Side-chain replacements in a minibinder against a UspA domain-containing protein

A phenylalanine on a loop marked the site on the target, a UspA domain-containing protein. Together with nearby leucines, it formed a hydrophobic surface beside a strand whose backbone edge was available for pairing. All structures and outcomes described here were computed predictions, and none was measured in a laboratory.

The target sequence was: MTIVIAYADTPPGHAAVTAAVAESREGEKVVIVPAVRGERVPEVAEVETRWPDLVGRVEVERGDLGDPSDTVIQVSQRLDARLIVLGLRARTPVGKLVFGSTAQRILLDATCPVLAVKPTVEGL

The 72-residue starting binder was: DFKYGATKDGLIEITHPKETNRFLVFKRVFIDKKDGKPKKMLPFYLQDKNGKVLDIVFAIFNEKDKAIKIIN

Folding the sequences together gives this model.
């Protein structure tokens, strides 16, 4: 069984990894897919250091299909993922959230459940 | 309470209580309208940090995958 994360190196992206860990079953594979064009792709060891619960069960996909949402969807289908997790930005003014175009495309095109999460409190 | 809508650019917009942390979509529903192209509806389960469901809303998309309304 596999959980796919649409990842960004930002507080929302980190919240997505934390939520995926919480949703994962013992020994379940977690696959990080970079979902921001041109953003640095993290190394597995870097991810395992930040989230020790993922040691030995996390992979990072390095694919580049141009459109980040297409990459997330293709990987999720190829790996038969049971869940896609993605992060949403906390918004100012408080309480207003607009889903980004990448997130909305994933929600529309995924063939498995999608969990979108926001960070609890930025910097607190 | 929640307030729901679509932006002029066809993106989902939700004004939500502070305790809302999770937005879960289990499935997609296809709706055939008089225009002949399928439209999509996404049921969102709005949840607190522990997974308690706070509300369920339905985002409606046109044939170009632009959000056109959200209903409760």
């Amino acid at each position: 069984m596999t959980i796919v994360i649409a990842y960004a190196d930002t507080p929302p992206g980190h919240a997505a990894v934390t939520a995926a860990v919480a949703e994962s079953r013992e020994g379940e594979k977690v696959v990080i897919v970079p979902a921001v064009r041109g953003e640095r792709v993290p190394e597995v060891a870097e991810v395992e250091t930040r989230w020790p619960d993922l040691v030995g069960r996390v992979e990072v996909e390095r694919g580049d299909l141009g459109d980040p949402s297409d990459t997330v969807i293709q990987v999720s289908q190829r790996l038969d993922a049971r869940l896609i997790v993605l992060g949403l930005r906390a918004r100012t003014p408080v309480g207003k959230l607009v889903f980004g175009s990448t997130a909305q495309r994933i929600l529309l095109d995924a063939t498995c459940p999608v969990l979108a999460v926001k960070p609890t409190v930025e910097g607190l | 309470d929640f307030k729901y809508g679509a932006t002029k650019d066809g993106l989902i917009e939700i004004t939500h209580p502070k305790e809302t942390n999770r937005f879960l979509v289990f499935k997609r529903v296809f709706i055939d309208k008089k225009d002949g192209k399928p439209k999509k509806m996404l049921p969102f389960y709005l949840q607190d940090k522990n997974g308690k469901v706070l509300d369920i809303v339905f985002a409606i998309f046109n044939e170009k995958d632009k959000a056109i309304k959200i209903i409760n």

In the starting complex, the binder's second strand paired with the target loop at L97 and F99, and its third strand paired with target V114, A116 and K118. Its fifth and sixth strands covered the helix bearing target L107 and L108. Each design was compared with its parent, the best binder up to that point, and all replacements were in the binder.

The first design replaced F with I at position 26, where the third-strand phenylalanine had rested on target P113. The predicted effect on binding was favorable, and the replacement was carried forward. The isoleucine only grazed target C112 and P113, so the contacts did not explain the gain.

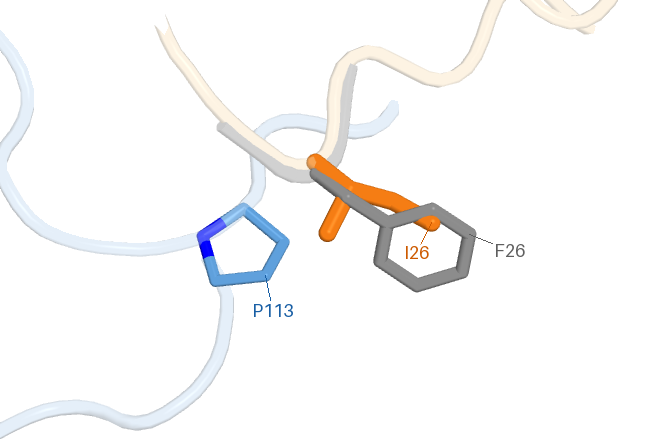
F to I at position 26 beside target P113, with the old side chain gray, the new one orange and the target blue. These views use one predicted model apiece and draw its polar contacts as dashes; the description keeps to bonds found in a majority of the models.

N to V at position 21 altered a residue that paired with target K118 through the main chain and made a further hydrogen bond to its backbone. The binder was predicted to be less potent than the parent. Valine kept the pairing but lost the additional bond, which may have mattered in this background.

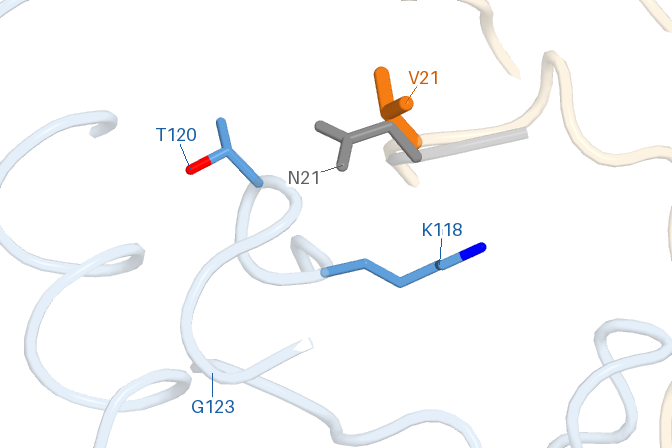
N to V at position 21, with target K118, T120 and G123.

A to I at position 6 enlarged a first-strand residue that had no lasting contact with the target. It was modelled as an affinity-reducing change. Isoleucine made no steady contact either, but neighboring interactions shifted, and binder H16 lost its hydrogen bond to target K118. The effect was presumably indirect.

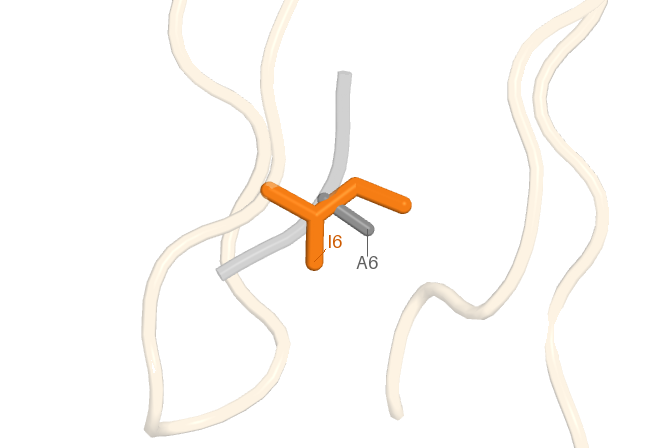
A to I at position 6, with no target residue near enough to be drawn.

The next design combined E to W at position 13, F to W at 23, V to F at 25 and L to I at 42. Binder E13 had touched target K96 and V98, and F23 had sat among target L88, L97, F99 and K118. V25 and L42 both met target L107, with L42 also reaching L108. By prediction, the set probably impaired recognition severely. No reliable bound arrangement emerged. Larger rings may have crowded the hydrophobic center, although no single replacement could be blamed.

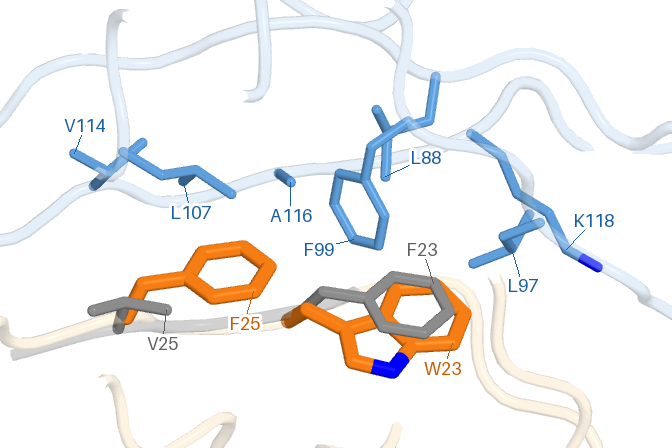
F to W at position 23 and V to F at 25, with target L88, L97, F99 and L107.

L to G at position 11 removed a second-strand side chain that lay against target S101. With this replacement, binding was expected to be poorer. Glycine only brushed target Q104, and adjacent binder I12 lost its packing and hydrogen bond with that residue, suggesting a local loosening in this parent.

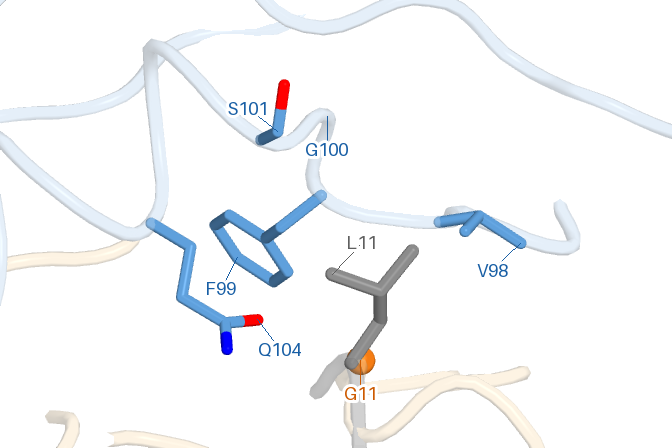
L to G at position 11, with target V98, F99, S101 and Q104.

L to G at position 11 and N to V at 21 were then joined by T to V at 20 and I back to F at 26. The old residues had touched target S101 and bonded to K118 at the first two positions, and grazed K118 and the C112–P113 pair at the other two. This design ranked higher for predicted binding and became the parent. Binder G11 and V20 made only glancing contacts, and V21 kept its strand pairing. F26 lay across target T111, C112 and P113, while binder K27 gained hydrogen bonds to the backbone of target L108 and A110. These gains may have outweighed the bonds that binder I12 lost to target F99 and Q104. Two replacements that were unfavorable alone were thus accommodated in combination.

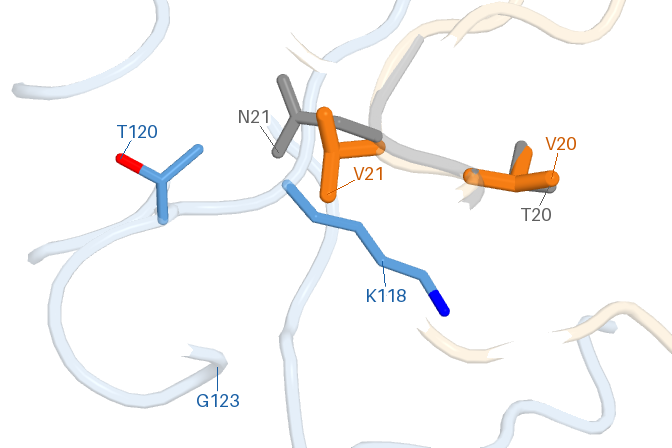
N to V at position 21 and T to V at 20, with target K118, T120 and G123.

P to L at position 17 changed a loop residue that lightly touched target P93. The computed effect on binding was strongly unfavorable. Leucine reached target L97, but binder H16 lost its backbone bond to target G95. The rigid proline had plausibly held the loop in a shape suited to that bond.

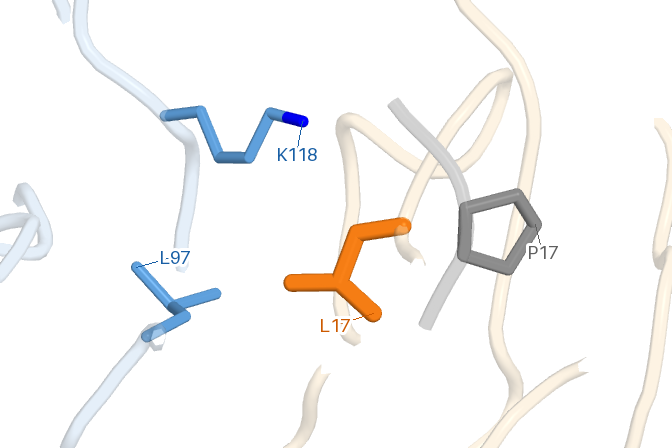
P to L at position 17, with target L97 and K118.

Another design carried F to I at position 26, K to R at 27, F to I at 44 and K to D at 64. Binder F26 had covered target T111 to P113, K27 had bonded to target L108 and A110, and F44 had met target F99 and L107, while K64 had no steady partner. The prediction suggested a less potent binder than the parent. I26 only skimmed target P113, and none of the other new residues held a contact. The thinner interface around positions 26 and 27 was a possible cause.

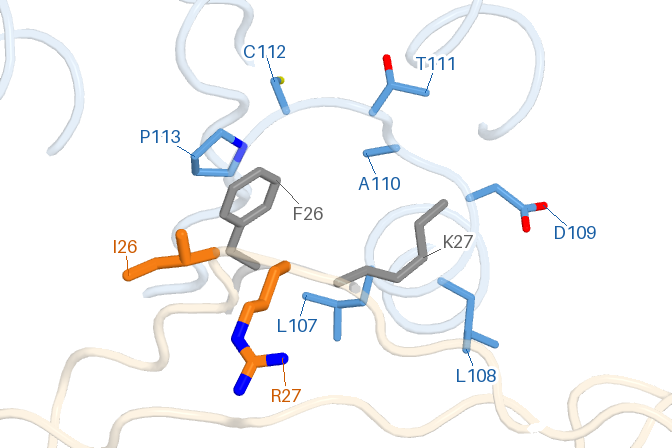
K to R at position 27 and F to I at 26, with target L107 through P113.

T to N at position 15, R to E at 22, K to H at 27 and D to A at 65 came next. Binder T15 had grazed target G95 and K96, K27 had bonded to the helix end, and R22 and D65 had formed salt bridges with target E23 and R105, respectively. Together the replacements greatly reduced modelled affinity. N15 behaved much as before, E22 lay on target L115 and V117, H27 disengaged, and the A65 backbone bonded to target Q104. Both salt bridges were gone, and placing an acid near target E23 probably added repulsion.

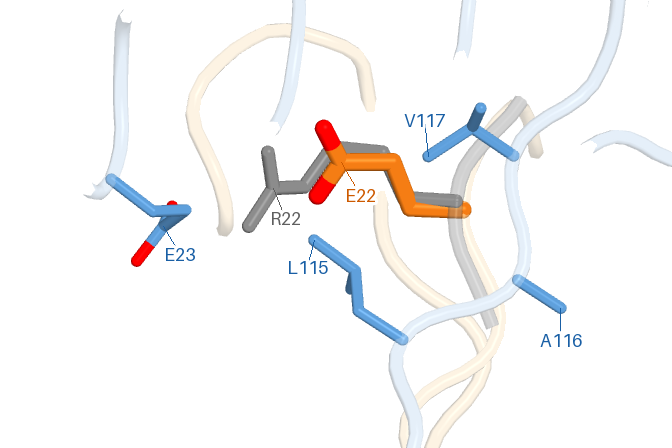
R to E at position 22, with target E23, L115, A116 and V117.

A to I at position 6 was combined with K to P at 18, L to F at 46 and K to N at 64. Of the old residues, only K18 had a steady partner, target P93. Recognition of the target was probably impaired, according to the prediction. Proline retained little contact with P93 and the others gained none, which left the cause uncertain.

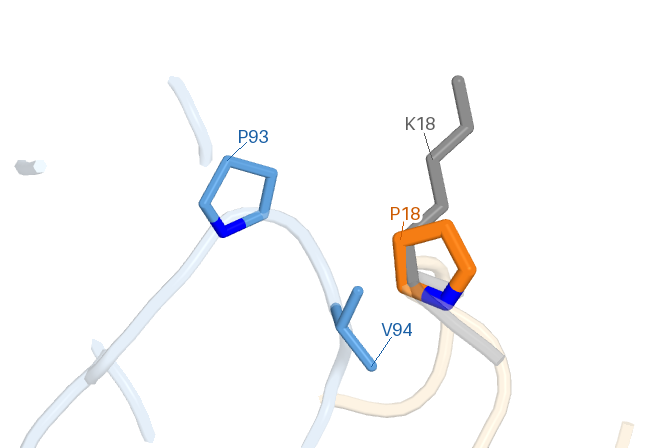
K to P at position 18, with target P93 and V94.

G to N at position 10, K to M at 27, L to F at 42 and F to Y at 61 all faced the target helix. The glycine had grazed target Q104 and the other three had touched L108, with the lysine also bonding to the backbone. Binding was predicted to be poorer with these replacements. Binder N10, F42 and Y61 kept their predecessors' contacts, but M27 only brushed the helix, and binder K40 let go of target L108. Methionine cannot donate lysine's side-chain hydrogen bonds, which may have contributed.

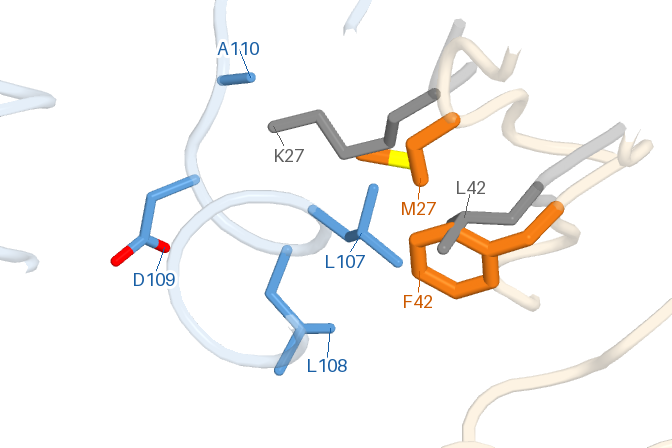
K to M at position 27 and L to F at 42, with target L107 through A110.

The following design made H to Y at position 16, V to T at 21, F to T at 26 and I to V at 56. Binder H16 had hydrogen-bonded to target G95 and K118, V21 had paired with K118, F26 had covered target T111 to P113, and I56 had no steady contact. It ranked below the parent for computed binding. Tyrosine spread over target G95 to L97 but lost the K118 bond, while T21 and V56 changed little. T26 scarcely reached target P113, and binder K27 released the helix end. The lost hydrogen bonds may have cost more than the new contacts supplied.

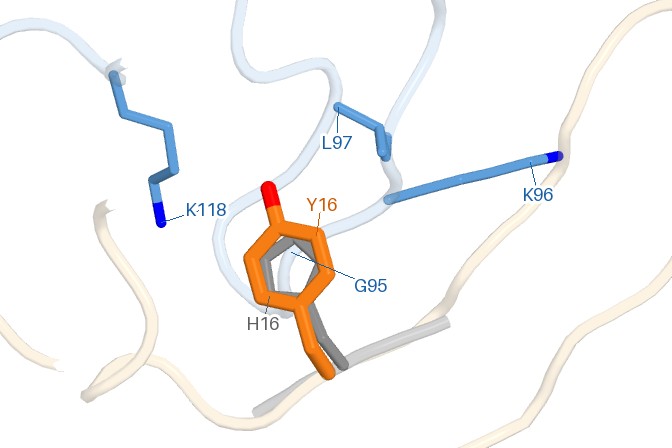
H to Y at position 16, with target G95, K96, L97 and K118.

F to V at position 44 shortened a fifth-strand side chain that had touched target F99 and L107. The predicted effect on binding was neutral, and the parent was retained. Valine made no steady contact, while binder I14 settled against target L97. The aromatic ring therefore appeared dispensable.

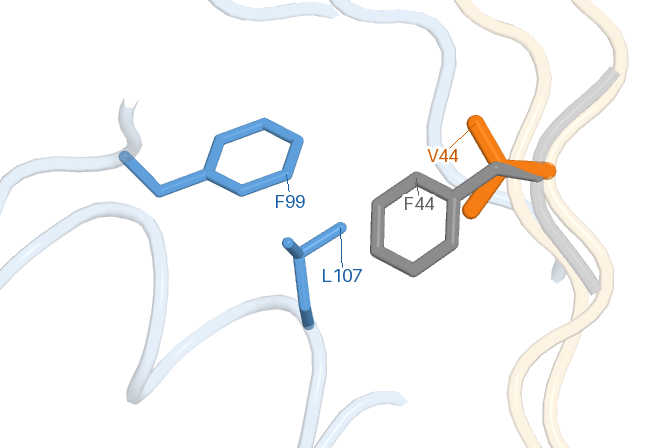
F to V at position 44, with target F99 and L107.

Y to F at position 4, a residue without steady contact, accompanied H to Y at 16, V to T at 21 and F to T at 26, where the old residues had engaged target G95, K118 and T111 to P113. This binder was expected to be less potent than the parent. F4 grazed target F99, and T21 and T26 rested on target K118 and P113, respectively. Y16 made neither of the histidine's hydrogen bonds, and binder K27 again lost target L108, suggesting a similar polar deficit.

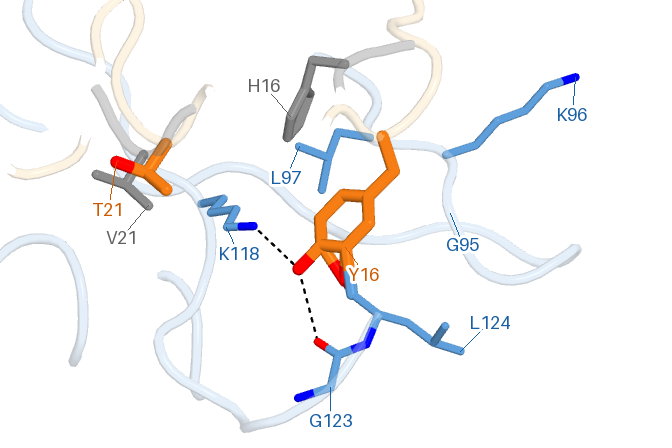
H to Y at position 16 and V to T at 21 near target G95, L97 and K118, with the old binder laid onto the new pose.

H to I at position 16, L to Y at 24 and K to L at 27 changed the residues that had bridged target G95 and K118, covered target L115, and bonded to the helix end. The combination sharply reduced predicted affinity. I16 kept the G95 backbone bond and touched target L97 but lost K118, Y24 moved to target P113, and L27 met target L108 without hydrogen bonding. Hydrophobic contact apparently did not substitute for the polar interactions, though the shift at position 24 may also have counted.

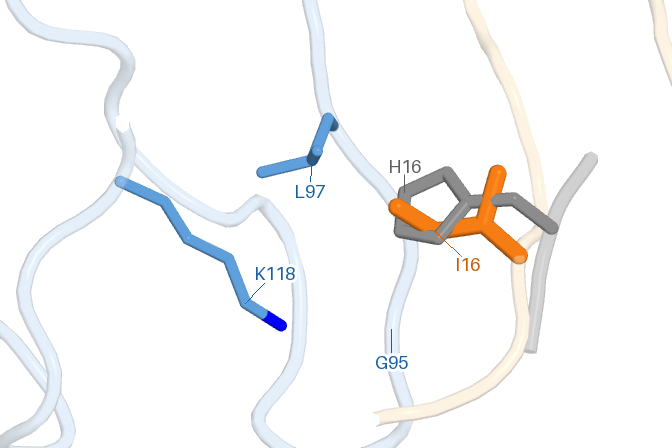
H to I at position 16, with target G95, L97 and K118.

A to I at position 6 was then combined with K to R at 27 and F to I at 44. The alanine had no steady partner, the lysine had bonded to target L108 and A110, and the phenylalanine had touched target F99 and L107. By prediction, the set probably enhanced recognition, and it was kept. Neither isoleucine held a target contact, but R27 preserved both backbone bonds, and binder I14 gained packing on target L97. Arginine suits the free carbonyls at a helix end, yet it had failed to engage them in the earlier design containing R27 and I44. That design differed at positions 6, 26 and 64, so the benefit seemed to depend on context, perhaps through packing within the binder.

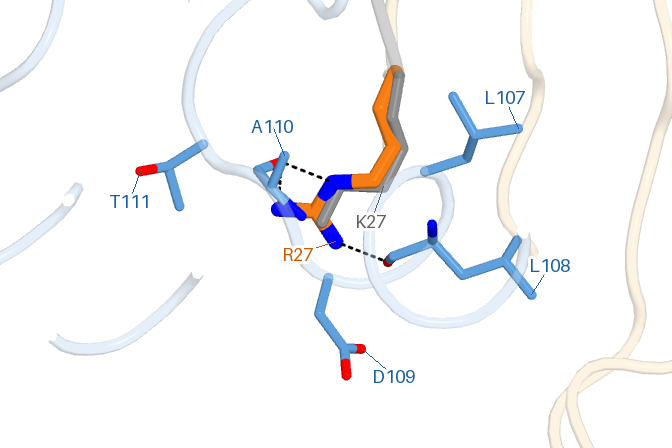
K to R at position 27, with target L107 through T111.

This design was the best overall and ranked far above the start for predicted binding. It differed from the start by I6, G11, V20, V21, R27 and I44, and its interface was modelled with confidence.

Its sequence was: DFKYGITKDGGIEITHPKEVVRFLVFRRVFIDKKDGKPKKMLPIYLQDKNGKVLDIVFAIFNEKDKAIKIIN

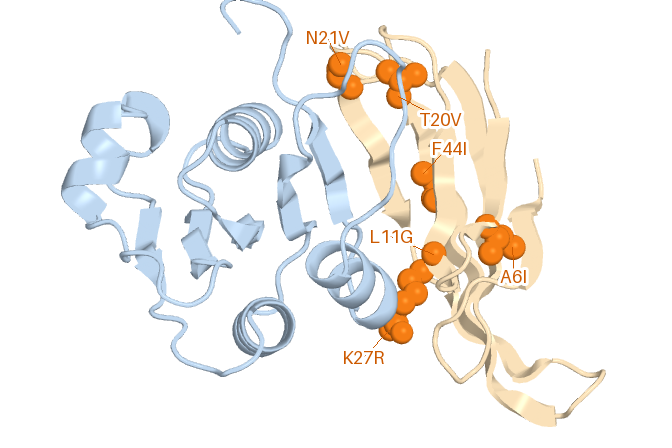
The whole final complex, with the target pale blue, the binder pale orange and the side chains that differ from the start as orange spheres.

Taken together, the predictions favored a binder that paired its backbone with target L97 and G95 through positions 14 and 16, and with target K118, A116 and V114 through positions 21, 23 and 25. Binder I12, I14, F23, L24, V25, L42 and F61 supplied the hydrophobic cover, with F26 on target P113 in the best backgrounds, while position 44 needed no ring. Around this center, the favored designs kept histidine at 16, proline at 17, an acid at 13 facing target K96, a base at 22 facing target E23, and a long basic hydrogen-bond donor at 27 for the helix end. The predictions disfavored leucine at 17, as well as combinations that enlarged positions 23 and 25, reversed the charge at 22, or gave up the hydrogen bonds at 16 and 27. Preferences at positions 6, 11, 21 and 26 depended on the accompanying replacements.